# Shaping a nanobody against a Holdemanella SIS domain protein

A site that mixes β-strand backbone, greasy helix side chains and a polar rim poses a threefold problem: a binder has to pair with the backbone, cover the hydrocarbon and accommodate the polar groups around it. The target here was a SIS domain-containing protein from Holdemanella, possibly a single domain of it. All structures and outcomes below came from prediction, and none was measured.

Target sequence: MTIRNINVEQLNVILSLIQNAKHVLVCAVGNTIPVVLDCMFKFNEIGISTFTSTIWENQASYALGLDSNDVVIAISNSGESSQVLAVFREMKKRHVHTIGITNTLEDSQDQISQCEELYASLKV

Starting nanobody: EVQLVESGGGLVQPGGSLRLSCAASGFTFSDYWMYWVRQAPGKGLEWVSEIKRDGSTKKYADSVEGRFTISRDNAKNTLYLQMNSLRPEDTAVYYCAKNVTIFLNGGIIVDSRGQGTLVTVSS

Numbering runs sequentially along each chain, not by an antibody scheme. Each step was made from, and compared with, the best design so far, called the incumbent.

## CDR3 along the target strand

The first step, Ile109Glu/Val110Leu in CDR3, ranked higher than the start. Ile109 had only grazed target Lys92, whereas glutamate formed a salt bridge with it. Neither residue at binder position 110 held a steady contact. Nearby, binder Gly106 gained a backbone hydrogen bond to target Gln10, and binder Asn105 lost its bond to target Thr102. The charge pair was a plausible cause of the gain, though it was not isolated. Both replacements were carried forward.

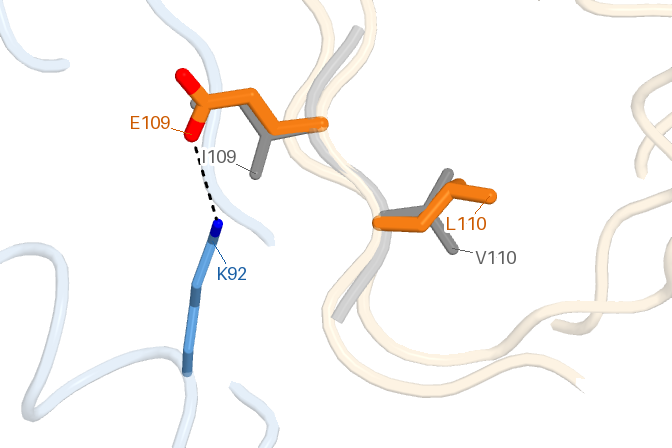
Ile109Glu/Val110Leu beside target Lys92, with old side chains gray, new ones orange and target residues blue. Dashes in these pictures mark polar contacts in a single prediction; the description keeps to bonds found in a majority of the models.

Asn99Glu/Ile102Val/Phe103Tyr was predicted to diminish binding. In the incumbent, Asn99 hydrogen-bonded to target His95, and Phe103 lay against target Phe88 and Gly100. Binder Ile102 paired its backbone with target Thr98 and Gly100 while its side chain met Gln10, Val13 and Ile14 on the target helix. The variant could not be placed reliably, leaving its contacts unknown.

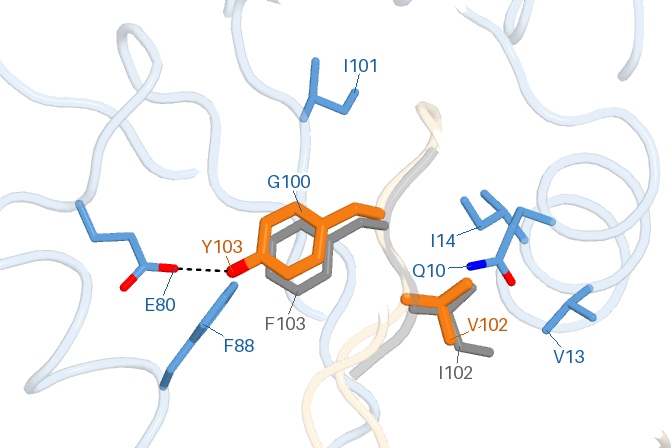
The Ile102Val/Phe103Tyr part of this step, near target Val13, Ile14, Phe88 and Gly100.

Ile102Val/Phe103Tyr, with Asn99 left in place, also ranked lower. The backbone pairing survived, but the shorter valine no longer reached target Val13, and tyrosine traded target Phe88 for Thr102. Thinner hydrophobic packing may have been the cost.

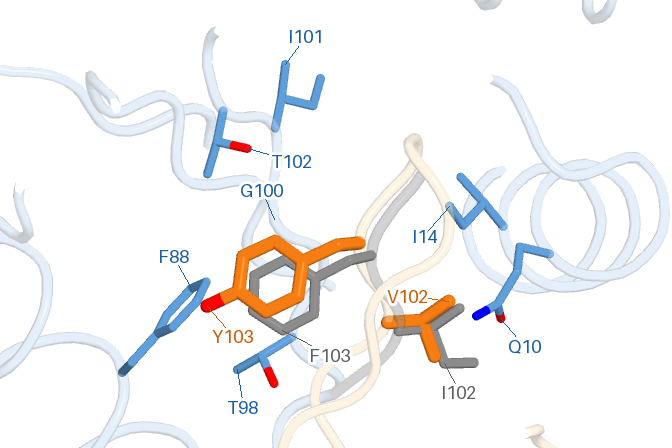
Ile102Val/Phe103Tyr with target Gln10, Ile14, Phe88, Gly100 and Thr102.

## CDR1 and the target histidines

Tyr32Thr/Trp33Leu was predicted to be harmful. Tyr32 had rested on and hydrogen-bonded to target His95, while Trp33 had covered target Leu17, Asn20 and His97, also bonding to the last. No dependable pose emerged. The smaller side chains probably could not span what two aromatic rings had covered.

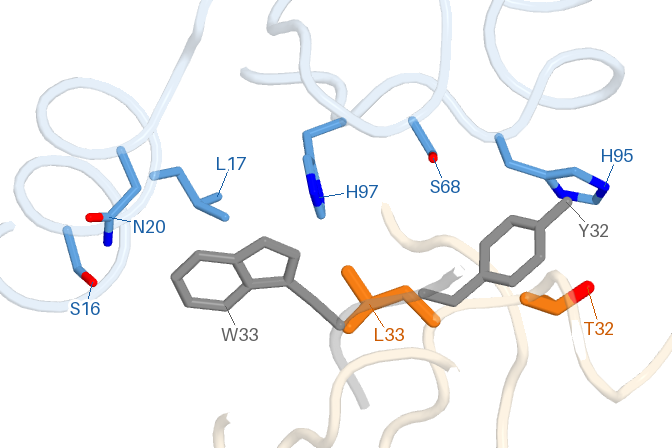
Tyr32Thr/Trp33Leu near target Leu17, Asn20, His95 and His97.

With Tyr32Thr/Tyr35Phe, the design ranked far lower. The ring against target His95 was again removed, together with the hydroxyl of Tyr35, a residue that had only brushed target Val13, Leu17 and His97. The pose was uncertain, and such light contacts did not explain the size of the drop.

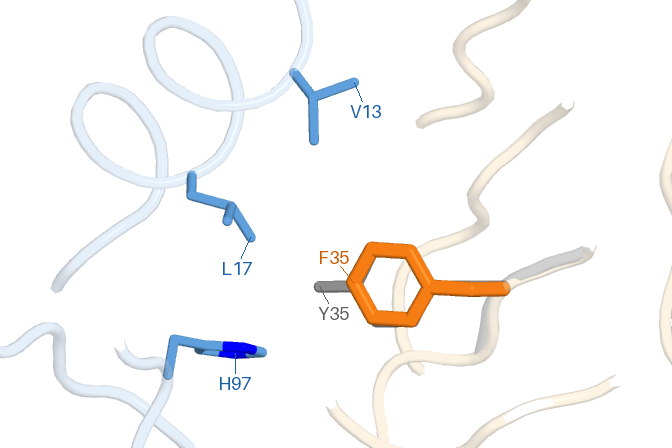
Tyr35Phe laid onto the incumbent's pose, beside target Val13, Leu17 and His97.

## The CDR3 loop and neighbouring CDR2

Asn99Arg/Ile102Val/Leu104Pro was predicted to diminish binding greatly. Leu104 had nestled among target Ile6, Leu11, Ile14, Ile101, Gln114 and Leu118, with backbone hydrogen bonds to target Asn7 and Gly100. Proline lacks both leucine's reach and a backbone NH, so it could have spoiled packing and pairing together. The variant gave no reliable pose in which to check this.

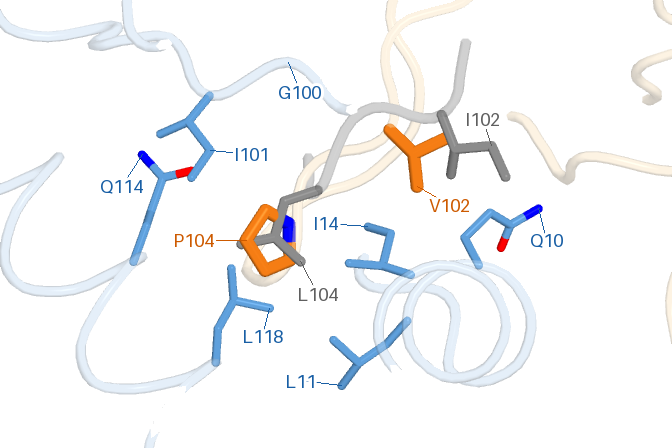
The Ile102Val/Leu104Pro replacements among target Leu11, Ile14, Gly100, Gln114 and Leu118.

Ile102Val/Phe103Tyr/Leu104Pro likewise ranked far lower and had no trustworthy pose. Ile102Val/Phe103Tyr had cost less and kept its pairing with the target strand, so the extra damage pointed to the proline.

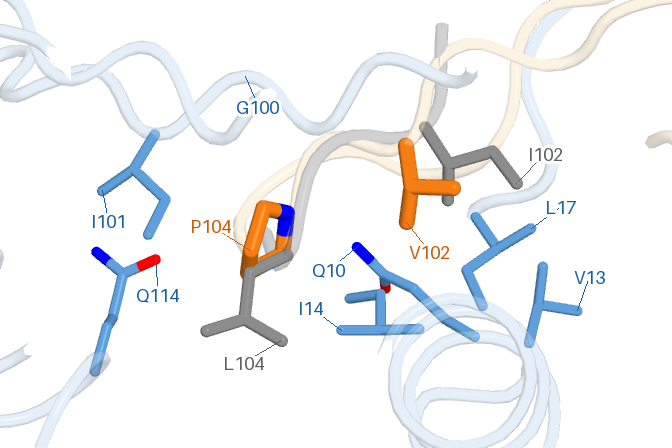
Ile102Val/Leu104Pro with target Val13, Ile14, Gly100 and Ile101.

The step Thr57Gly/Glu109Leu/Leu110Val was predicted to be harmful. Thr57, in CDR2, had made only glancing contact with target Ser16 and Asn20, and Leu110 had no lasting partner. Leucine could not keep the salt bridge from Glu109 to target Lys92, a likely cost, although the unresolved pose and combined replacements left the cause open.

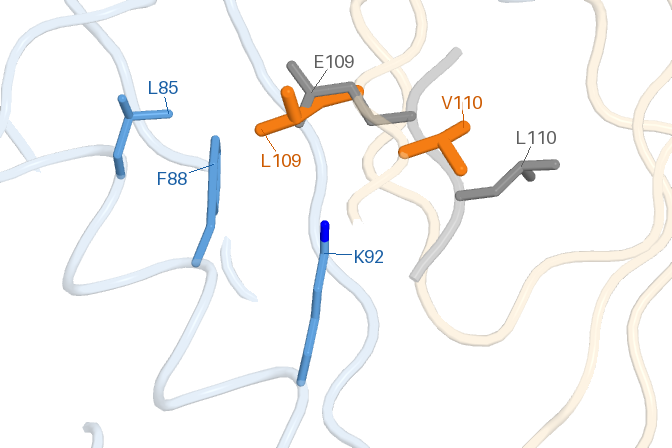
Glu109Leu/Leu110Val near target Leu85, Phe88 and Lys92.

On its own, Ile102Val ranked lower. The variant could not be confidently positioned, which suggested that in this incumbent even one carbon mattered to the packing against target Gln10, Val13 and Ile14.

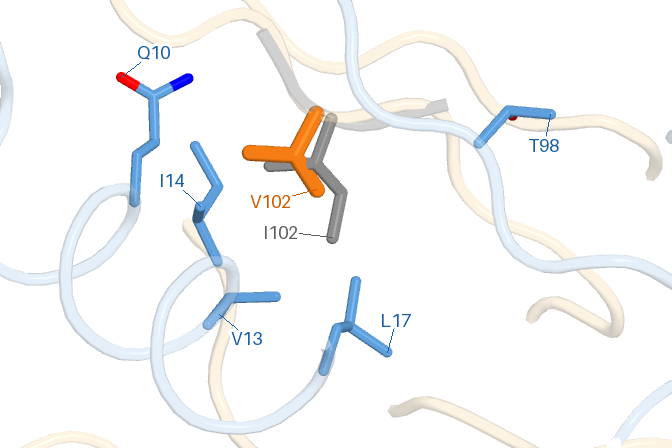
Ile102Val beside target Gln10, Val13, Ile14, Leu17 and Thr98.

A large loss of binding was predicted for Lys59Ser/Gly106Phe. Lys59, in CDR2, had leaned on target Ser16, and the Gly106 backbone had bonded to target Gln10. Glycine allows turns that bulky residues resist, so phenylalanine may have distorted CDR3. There was no reliable pose, however, and losing the lysine may also have mattered.

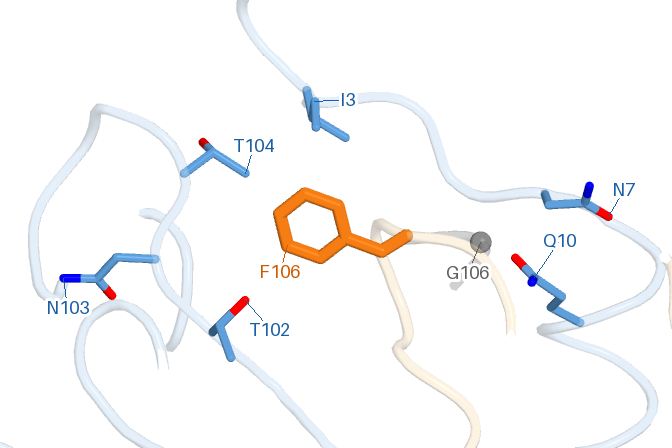
Gly106Phe near target Ile3, Asn7, Gln10 and Thr102.

Asn99Phe/Ile102Val/Leu110Val ranked far lower. It removed the hydrogen bond from Asn99 to target His95 and shortened the side chain facing the target helix. A rigid ring at binder position 99 may have fitted poorly, but no clear pose emerged to separate the effects.

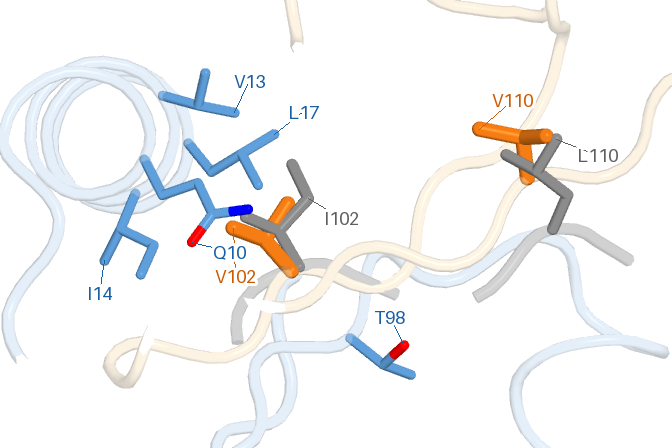
Ile102Val/Leu110Val, shown with target Gln10, Val13, Ile14 and Leu17.

Phe103Tyr alone was predicted to be harmless, ranking about level with the incumbent, and was not kept. The ring stayed on target Gly100 and exchanged target Phe88 for Thr102, apparently an even trade.

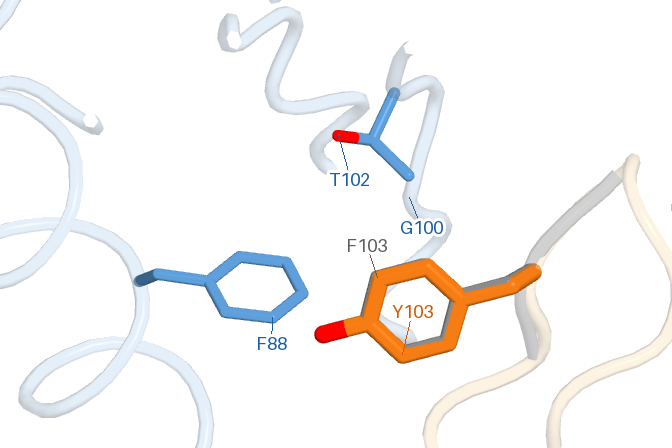
Phe103Tyr with target Phe88, Gly100 and Thr102.

Asn99Leu/Ile102Val/Phe103Tyr was predicted to boost binding greatly and became the incumbent. Binder position 99 gave up its hydrogen bond to target His95 and settled against target Leu17. Binder Val102 reached target Val13 while keeping its backbone pairing, and binder Tyr103 lay on target Gly100. The whole pose shifted: binder Asp31 gained hydrogen bonds to target Ser68 and His97, while binder Trp33 lost its packing on target Leu17, Asn20 and His97.

Because Ile102Val/Phe103Tyr had ranked lower, Asn99Leu made the difference in this background. A flexible hydrocarbon side chain probably suited target Leu17 better than the glutamate, arginine or phenylalanine tried earlier, though the last two had different companions.

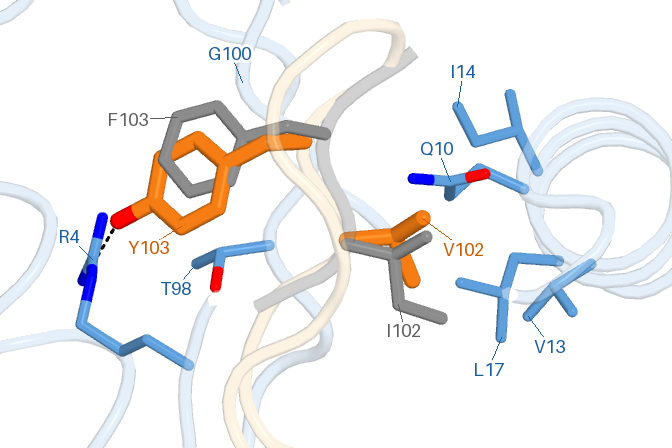
The Ile102Val/Phe103Tyr part of this step, with target Gln10, Val13, Ile14, Leu17 and Gly100.

## The target's N-terminal strand and polar loop

Leu110Val ranked far lower than the new incumbent. In the shifted pose, Leu110 had paired its backbone with target Ile3 and packed against target Ile3 and Ile6. The valine variant had no dependable pose, perhaps because its shorter, β-branched side chain could not fill that space. A position that once lacked steady contacts had become part of the interface.

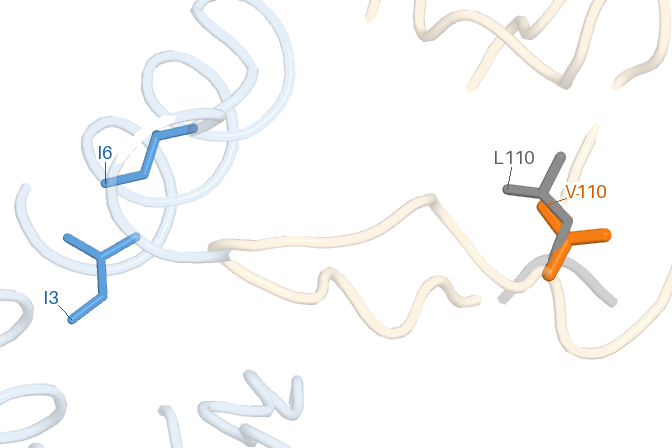
Leu110Val beside target Ile3 and Ile6.

Asp31Asn, in CDR1, was predicted to be helpful and was kept. Asparagine preserved the hydrogen bonds to target Ser68 and His97 and added bonds to the target's Ser68 backbone and Asn69. An amide can donate hydrogen bonds where a carboxylate only accepts them, which likely suited this loop. Binder Val100 also gained backbone pairing with target Thr98.

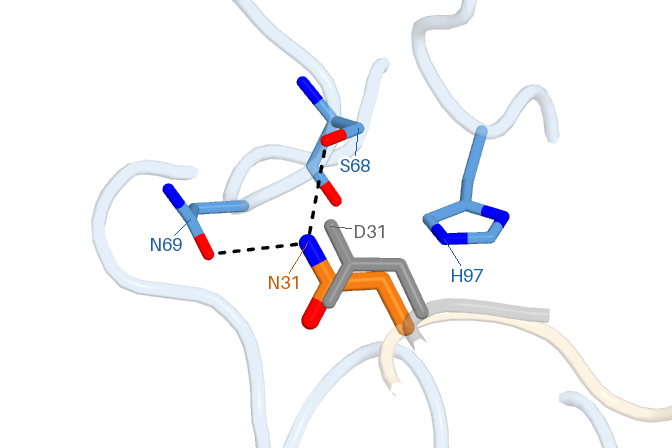
Asp31Asn with target Ser68, Asn69 and His97.

## The whole interface

The best design carried Asp31Asn/Asn99Leu/Ile102Val/Phe103Tyr/Ile109Glu/Val110Leu. It ranked far higher than the start, with a confidently predicted interface.

Final nanobody: EVQLVESGGGLVQPGGSLRLSCAASGFTFSNYWMYWVRQAPGKGLEWVSEIKRDGSTKKYADSVEGRFTISRDNAKNTLYLQMNSLRPEDTAVYYCAKLVTVYLNGGIELDSRGQGTLVTVSS

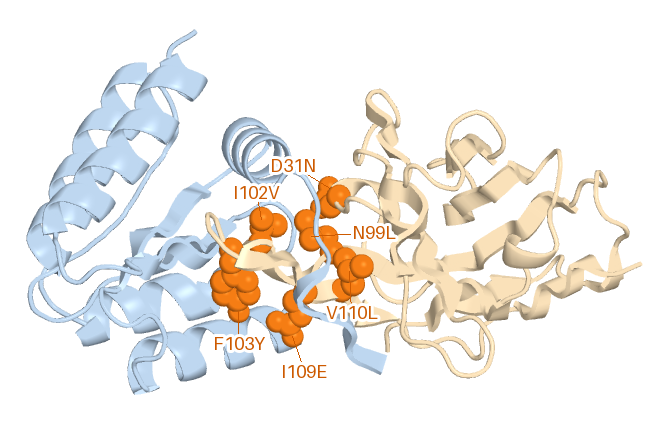
The final complex, with the target pale blue, the binder pale orange and side chains that differ from the start as orange spheres.

The predictions favored a CDR3 that paired with two target strands: binder residues 100, 102 and 104 along target Thr98 and Gly100, and binder residues 108, 110 and 112 along target Asn5, Ile3 and Met1. Framework Val37, Leu45, Trp47 and Tyr95 covered the target's hydrophobic N-terminal residues.

Among binder side chains, they favored leucine at 99, 104 and 110, an aliphatic residue at 102 and either phenylalanine or tyrosine at 103. At the rim, they favored an amide at 31 and, less certainly, glutamate at 109 facing target Lys92. They disfavored proline at 104, valine at 110 in the final pose, and valine at 102 without Leu99. Shrinking the CDR1 aromatics or adding bulk at Gly106 also looked risky, although these were tried only in combinations.